Student: What is the target, and where is the site?

Tutor: It is a BLUF domain-containing protein from Brevundimonas sp. The site runs from a helix, through a loop, into a strand, with a second loop nearby.

Student: Here is the target sequence: MLERLVYVSTAARRQDLAGQAAAIAEEARTRNLEKGIGGALVAHDGHFVQALEGERPGLDQLLKRLEDDPRHYDLVLVDRWRVEERLFAGWAMAGVAMDAATRAGLDALIADRTLDPRPLVETLRGRAVPMSGTATYSAAAE

And here is the starting binder, a nanobody numbered sequentially along its chain: QVQLVESGGGLVQVGGSLRLSCVVSGSSLRNASMGWYRQAPGKRREMVADIKFDDITDYAGSVKGRFTISRDNAKKTSYLQMNNVKPEDTGVYYCRLLKLYEYWGQGTQVTVSS

The two are predicted to dock like this:
């Protein structure tokens, strides 16, 4: 069964959050492709926000690894739901081109992790770009 | 199954001291913050103290210098040392763990009497 989730976590180190996100995404890319996991990762205001989609067993494994990853703490699963179609097809881990609407959505979710994350996920998909330093197959060309 | 159980509440005289404990079962404390919150009758639950995974602490202004949060990861326990208590410290005290989900204990009553 195909699922999508959003989490928010707090970066353990505050400097160069964009560079940290790029390193996390690069490390994850091959594993995500092999497990059929796609998504987007963004660093904002001392936090990581990630949308992920894939089959439940692969997502469960990934969440267990993320819980103990020393690069962040206080990981909170905002929501997790079943989906019929992939939103991030061809994106093992997209970056996000920040604009005012994206910043506003991230600010809101970080401040209130009980909010419905689906509008933000749509915004992240619309702003998906390759992570810096590594070319990926882009679902954004679809 | 993750559970948080608070203990150590009770009656304490103004100016006195009390130590609260929160024991976690079903999860490690690795990469997680723990916190203490309180709720007086008719009021919203408010943050009292927070301790991050690396032991950095933060306190509500009303309790700074009087309360101390600590944690023991091996015992999966958080502590709140309450010194020089005041009547406004009366309320139900809740422990919180932030790891994948936000977990709360059932609370322990603290009553400050004159």
């Amino acid at each position: 069964m195909l699922e999508r989730l959003v989490y928010v976590s707090t970066a353990a180190r505050r400097q160069d959050l964009a560079g940290q996100a790029a390193a996390i995404a690069e490390e994850a890319r091959t594993r995500n492709l092999e497990k059929g996991i796609g998504g987007a990762l963004v660093a904002h205001d001392g936090h990581f926000v990630q949308a992920l989609e894939g089959e439940r067993p692969g997502l469960d494994q990934l969440l267990k690894r993320l819980e103990d990853d020393p690069r962040h703490y206080d990981l909170v699963l905002v929501d997790r739901w079943r989906v019929e179609e992939r939103l991030f097809a061809g994106w093992a881990m997209a970056g996000v081109a920040m604009d005012a609407a994206t910043r506003a959505g991230l600010d809101a979710l970080i401040a209130d992790r009980t909010l419905d994350p689906r509008p933000l996920v749509e915004t992240l998909r619309g702003r998906a770009v390759p992570m810096s330093g590594t070319a990926t197959y882009s679902a954004a060309a679809e | 199954q993750v559970q948080l159980v608070e203990s150590g509440g009770g009656l304490v005289q103004v100016g006195g001291s009390l130590r609260l404990s929160c024991v976690v079962s079903g999860s490690s404390l690795r990469n997680a913050s723990m916190g203490w919150y309180r709720q007086a009758p008719g009021k919203r639950r408010e943050m009292v103290a927070d301790i991050k995974f690396d032991d950095i602490t933060d306190y509500a202004g009303s309790v700074k210098g009087r309360f101390t949060i600590s944690r023991d990861n091996a015992k999966k326990t958080s502590y709140l040392q309450m010194n020089n208590v005041k009547p406004e410290d009366t309320g139900v005290y809740y422990c919180r763990l932030l790891k994948l989900y936000e977990y709360w204990g059932q609370g322990t009553q603290v009553t400050v009497s004159s």

How do they meet?

Tutor: The structures and binding outcomes are all predictions, not measurements, and may be mistaken. The target presents Glu67 and Asp68 on the helix, Asp69 through Leu75 on the loop, Val76 and Leu77 on the strand, and Arg113 on the second loop. The nanobody's CDR1 hydrogen-bonds to the helix and loop, CDR2 rests against Tyr73, and CDR3 lies along the strand.

Student: Trial 1 mutates the binder's CDR3: Leu98→Lys. What happens?

Tutor: It underperforms the start in silico. Binder Leu98 lies against the target's Asp74 and Val76, whereas the lysine variant has no reliable placement, leaving no new contacts to interpret. The start remains the running best.

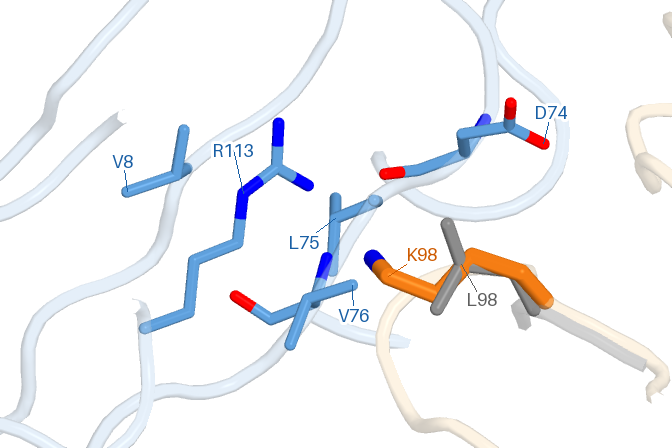
Leu98→Lys overlaid on the earlier pose near Asp74, Val76 and Arg113, with the old side chain gray, the new one orange and target residues blue. Only one of the repeated predictions is pictured each time, with dashes for its possible hydrogen bonds; some don't hold up in repeat predictions, and the text doesn't count them.

Student: Trial 2 is Lys52→Pro, in CDR2.

Tutor: Computed binding goes down, so the start stays. Binder Lys52 leans on the ring of target Tyr73. Proline is shorter and restricts the backbone, but this complex is too uncertain to show whether either property matters.

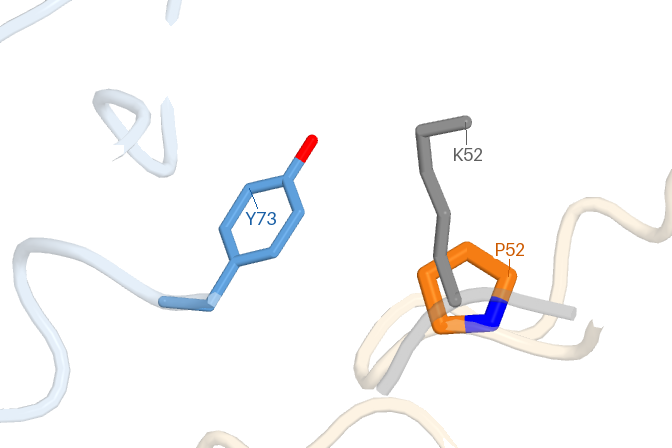
Lys52→Pro beside the target's Tyr73.

Student: What about trial 3, with Arg30→Lys in CDR1 plus Leu98→Lys and Glu102→Val in CDR3?

Tutor: This combination outperforms the start in silico and becomes the running best. Binder Val102 touches target Val76, where glutamate had no lasting contact. Lys98 keeps leucine's contacts with target Asp74 and Val76, though it brings positive charge near Arg113. Lys30, like arginine, only grazes target Asp68.

Some contacts go: binder Asn31 stops nestling against Asp68 and bonding to the His72 backbone, and binder Lys99 loses its salt bridge to Asp68. Pairing two hydrophobic valines plausibly helps, but no mutation is isolated. Since Lys98 alone underperforms, its effect seems to depend on context.

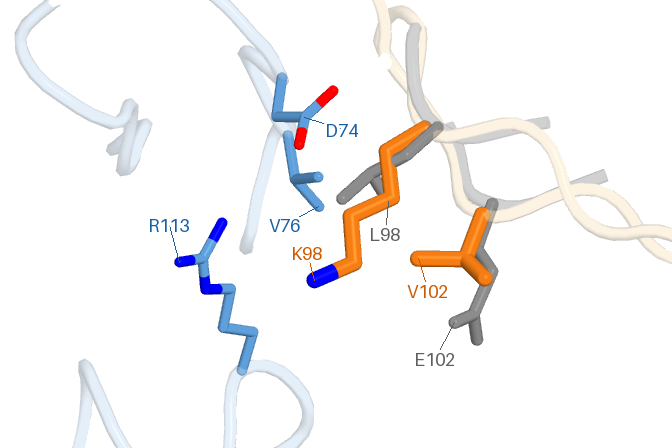
Leu98→Lys and Glu102→Val with the target's Asp74, Val76 and Arg113.

Student: Trial 4 combines Lys30→Ala, Leu100→Tyr and Tyr101→Pro.

Tutor: Computed binding falls sharply, and the running best stands. Binder Leu100 touches target Glu67 and Leu77 and makes backbone hydrogen bonds with Leu75 and Leu77. Binder Tyr101 also meets Leu77, while Lys30 is peripheral. The variant cannot be placed with confidence. A bulkier residue at 100, or a proline next door, might disturb that backbone pairing.

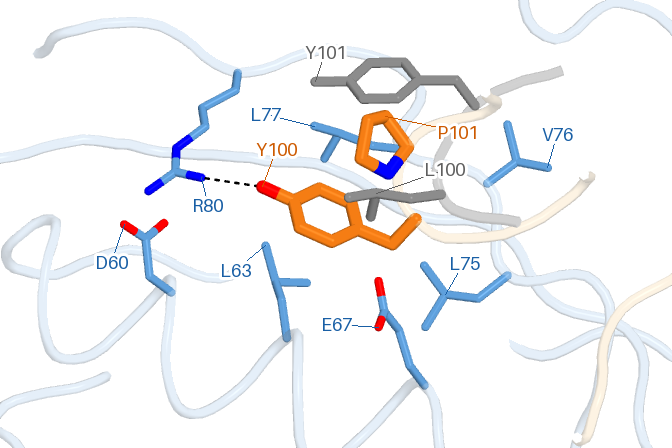
Leu100→Tyr and Tyr101→Pro near the target's Glu67, Leu75 and Leu77.

Student: And trial 5, with Leu100→Ile, Tyr101→Leu and Val102→Thr?

Tutor: It underperforms badly in silico and is dropped. These three binder positions cover target Glu67 and the stretch from Leu75 to Leu77, and no dependable arrangement emerges once they change. Isoleucine branches closer to the backbone, leucine lacks the ring, and threonine adds polarity where valine met Val76. Any of these could contribute.

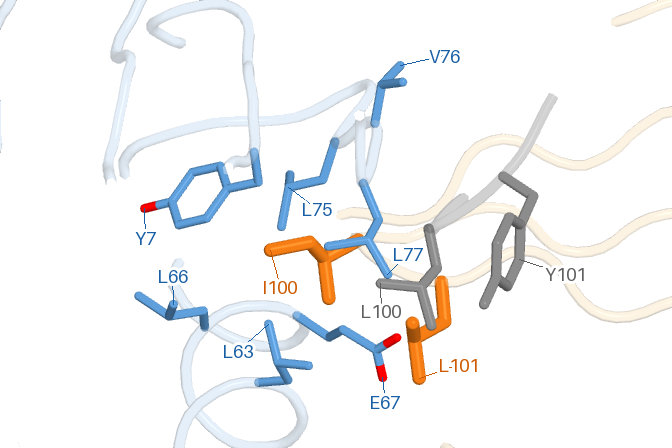
Leu100→Ile and Tyr101→Leu near the target's Glu67, Val76 and Leu77.

Student: Trial 6 has Ala32→Ser in CDR1, with Lys52→Pro and Asp55→Gly in CDR2.

Tutor: Computed binding goes up, giving a new running best. Binder Pro52 rests on target Tyr73, as lysine did. Ser32 brushes Tyr73 and Asp74 just as alanine did, and position 55 has no consistent contact before or after. Binder Phe53 actually loses its contacts with target Ala12 and Tyr73, so the contacts don't explain the gain. Pro52 underperforms alone in the starting design, so its surroundings may matter, perhaps including the flexibility of Gly55.

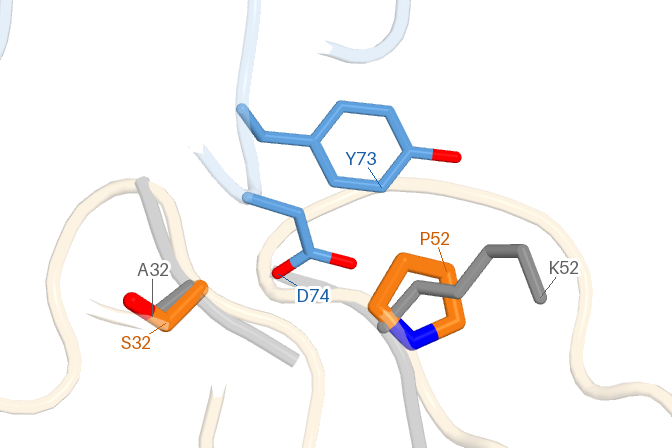
Ala32→Ser and Lys52→Pro beside the target's Tyr73 and Asp74.

Student: How does trial 7 fare, with Ser33→Glu, Pro52→Ser and Leu100→Phe?

Tutor: It underperforms by a wide margin in silico and is set aside. Binder Ser33 hydrogen-bonds to target Asp74 through both side chain and backbone, and glutamate would put one negative charge beside another. Ser52 removes the ring against target Tyr73, and Phe100 adds bulk by the strand. These are only suspects, as the variant's position is unresolved.

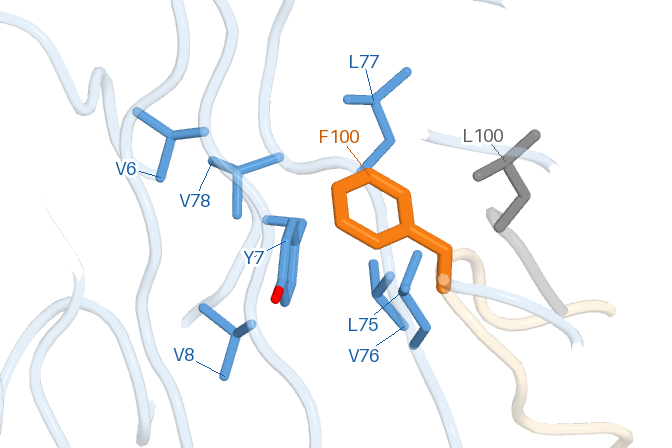
Leu100→Phe overlaid on the earlier pose near the target's Leu75, Val76 and Leu77.

Student: Trial 8 brings Ser33→Leu, Leu100→Pro and Tyr101→Val.

Tutor: Computed binding goes far down, so none is kept. There is no trustworthy pose, but chemistry suggests two problems. Binder Leu33 has no hydroxyl for target Asp74, and Pro100 lacks the backbone NH used in pairing with target Leu75 and Leu77. Binder Tyr101 only skims Leu77 by now, so replacing it gives up little direct contact.

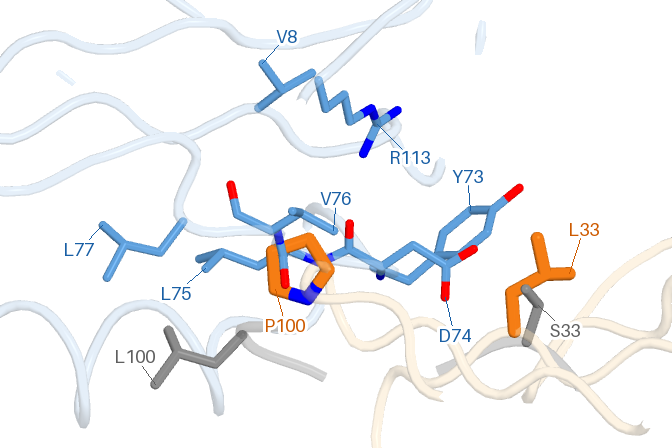
Leu100→Pro and Ser33→Leu overlaid on the earlier pose near the target's Asp74, Leu75 and Leu77.

Student: Trial 9 stays within CDR3: Arg96→Lys, Lys98→Tyr and Leu100→Ile.

Tutor: It greatly underperforms in silico, leaving the running best in place. Binder Lys96 loses arginine's faint touch on target Asp74. Tyr98 contacts target Asp74, Val76 and Arg113, removing the like-charge pairing. Ile100 keeps its backbone bonds and its contact with target Glu67, but its side chain leaves Leu77. These modest shifts don't explain so large a drop, though less positive charge near Asp74 may play a part.

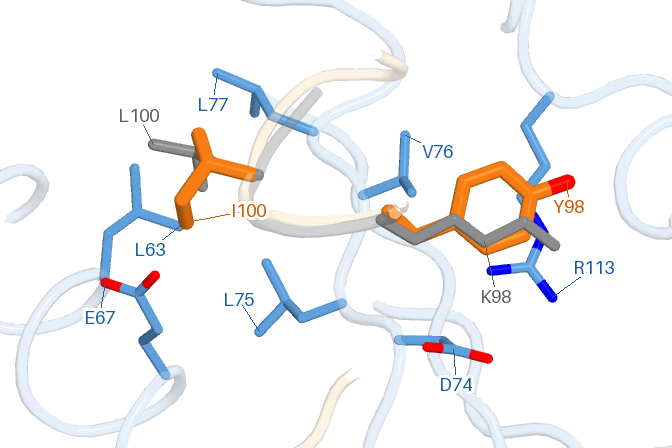
Leu100→Ile and Lys98→Tyr with the target's Glu67, Asp74, Leu77 and Arg113.

Student: What do Asn31→Leu, Pro52→Glu and Leu100→Ile do in trial 10?

Tutor: They send computed binding steeply down and are discarded. Binder Asn31 hydrogen-bonds to the backbone of target Glu67 and Asp68, touches Tyr73, and pairs its own backbone with Asp74. Leucine cannot make those side-chain bonds. Glu52 also puts a charge where proline met Tyr73, and Ile100 reshapes the side chain by the strand. With no credible placement, the causes stay entangled.

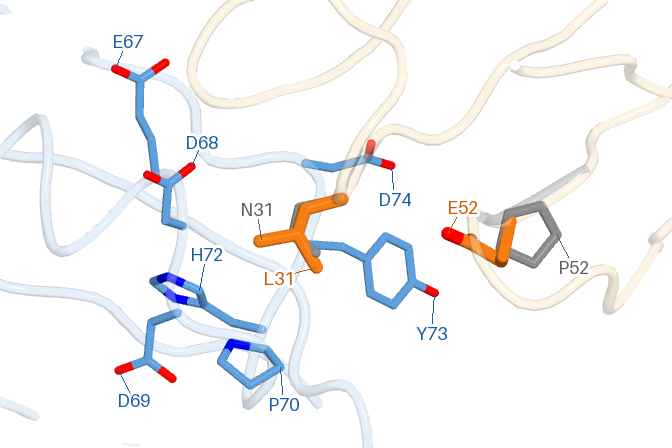
Asn31→Leu and Pro52→Glu overlaid on the earlier pose near the target's Glu67, Asp68 and Tyr73.

Student: Trial 11 is Ser32→Val.

Tutor: Computed binding is essentially unchanged, and serine stays. Either binder residue sits at the fringe of target Tyr73 and Asp74, which may explain the tolerance. Binder Leu100 loses its side-chain contact with target Leu77 at no evident cost, so that loss alone is a weak explanation for trial 9.

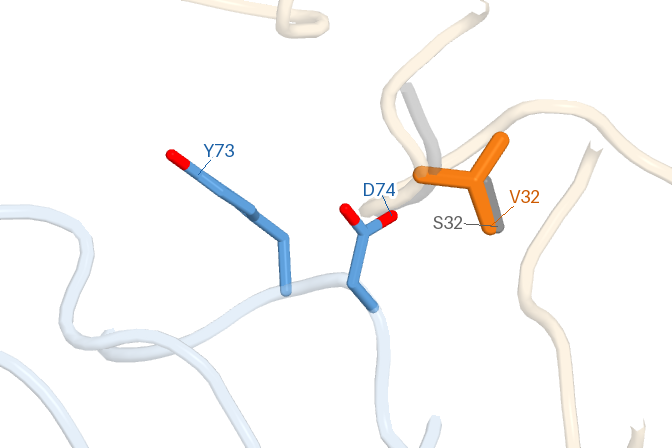
Ser32→Val beside the target's Tyr73 and Asp74.

Student: And Phe53→Pro, in CDR2, for trial 12?

Tutor: It outperforms the running best in silico and takes its place. Binder Phe53 no longer has a stable contact, whereas Pro53 settles against target Tyr73 alongside Pro52. Proline rings often sit well on aromatic faces, and this one may also steady the loop. As a lone mutation, it earns the credit, even though binder Leu100's side chain again slips off target Leu77.

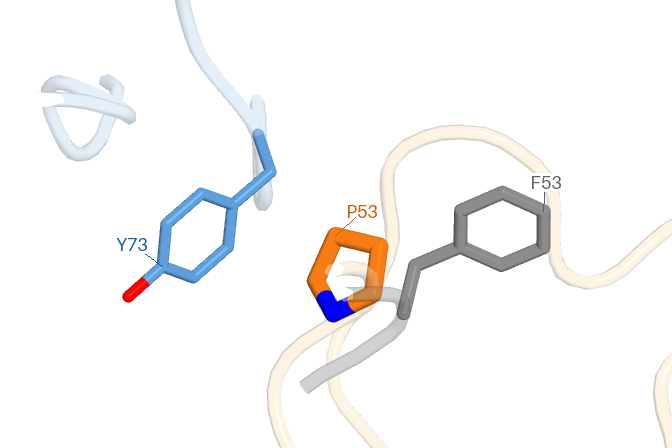
Phe53→Pro beside the target's Tyr73.

Student: Trial 13 tries Pro53→Ala, Lys99→Trp and Val102→Met.

Tutor: Computed binding drops heavily, so the running best holds. The mutations replace binder Pro53 on target Tyr73 and Val102 on Val76, and put a large ring where Lys99 only brushes target Glu67 and Leu75. Lost contact or crowding could be responsible, but the modelled complex is too doubtful to say.

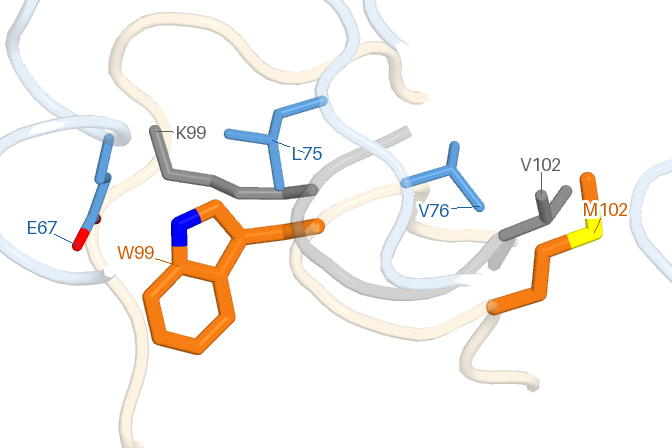
Lys99→Trp and Val102→Met near the target's Glu67, Leu75 and Val76.

Student: What comes of Asn31→Arg, Pro53→Val and Lys98→Asn in trial 14?

Tutor: The variant underperforms severely in silico and is not retained. Binder Asn31 here bonds to the backbone of target Glu67, Asp68 and Asp69. Arginine might seem suited to acidic residues, but is probably too long to reproduce that fit. Val53 also gives up the ring on target Tyr73, and Asn98 shortens and neutralizes the side chain on Asp74 and Val76. No firm pose is available to separate these effects.

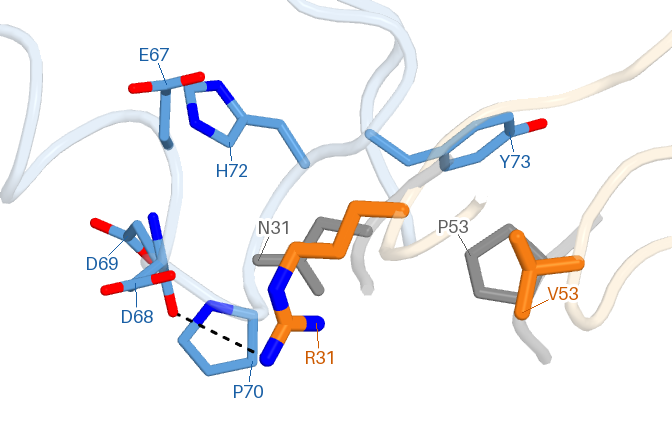
Asn31→Arg and Pro53→Val near the target's Glu67, Asp68, Asp69 and Tyr73.

Student: Trial 15 is Ser28→Thr, in CDR1.

Tutor: It performs about level with the running best in silico, and serine is kept. Neither binder residue holds a contact with the target, so the extra methyl group probably has little to affect.

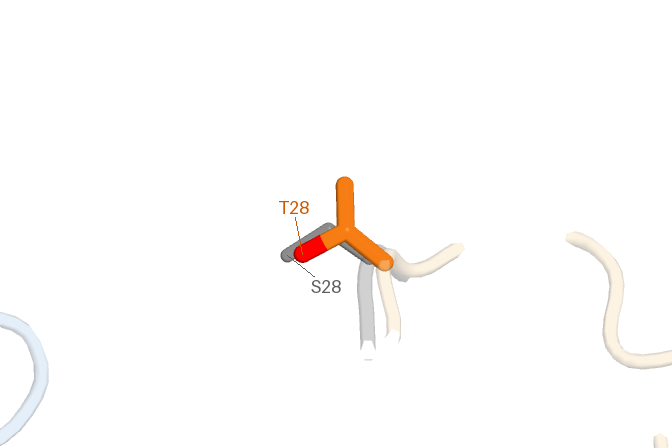
Ser28→Thr, with no target residue close enough to be drawn.

Student: And trial 16, Lys99→Leu in CDR3?

Tutor: Computed binding goes down a long way, so lysine stays. Binder Lys99 only grazes target Glu67 and Leu75, while leucine sits more firmly against Glu67. Closer contact is therefore no guarantee of a gain. The mutation trades a positive charge for a hydrophobic group beside an acidic patch, so lysine may help electrostatically even without its original salt bridge.

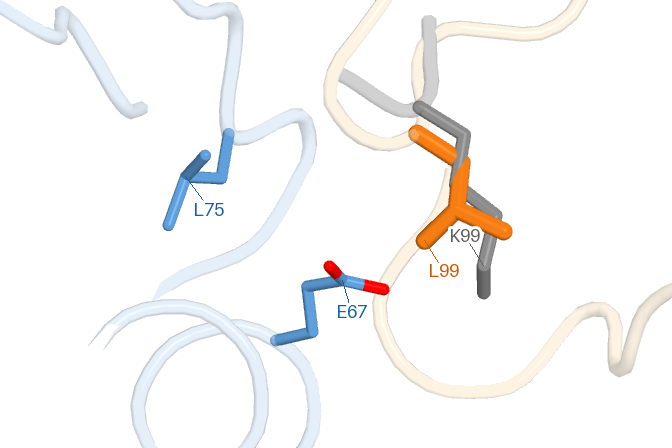
Lys99→Leu beside the target's Glu67 and Leu75.

Student: Which design is best overall?

Tutor: The one from trial 12, which far outperforms the start in silico and has a confidently predicted interface. It carries Arg30→Lys, Ala32→Ser, Lys52→Pro, Phe53→Pro, Asp55→Gly, Leu98→Lys and Glu102→Val.

Its sequence is: QVQLVESGGGLVQVGGSLRLSCVVSGSSLKNSSMGWYRQAPGKRREMVADIPPDGITDYAGSVKGRFTISRDNAKKTSYLQMNNVKPEDTGVYYCRLKKLYVYWGQGTQVTVSS

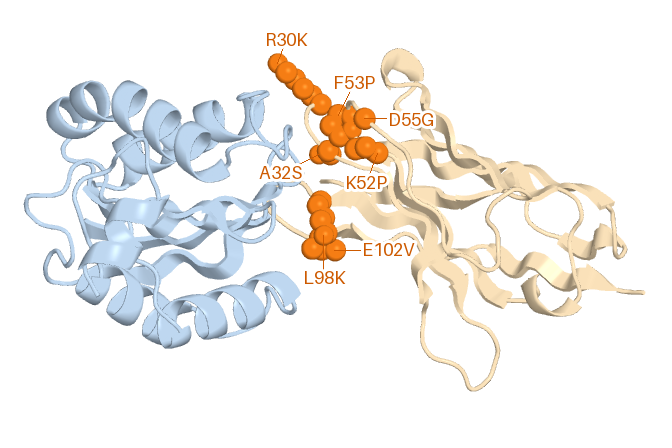
The whole final complex, with the target pale blue, the binder pale orange and side chains that differ from the start as orange spheres.

Student: So what does this target want from a binder?

Tutor: The predictions favor small polar side chains in CDR1: Asn31 bonding to the target backbone from Glu67 to Asp69, and Ser33 bonding to Asp74. In CDR2 they favor compact rings against target Tyr73, with direct evidence for Pro53 and context-dependent support for Pro52.

In CDR3 they favor Leu100, with its backbone paired to target Leu75 and Leu77, a small hydrophobic Val102 on Val76, and Lys99 near the acidic helix. Lys98 fits over target Asp74 and Val76 despite nearby Arg113, but is supported only in combination. Binder positions 28 and 32 tolerate the modest changes tried.

The predictions argue against a hydrophobic replacement for Lys99, and against disturbing Asn31, Ser33 or Leu100. Every variant altering one of those three fares far worse in silico, although each carries other mutations too.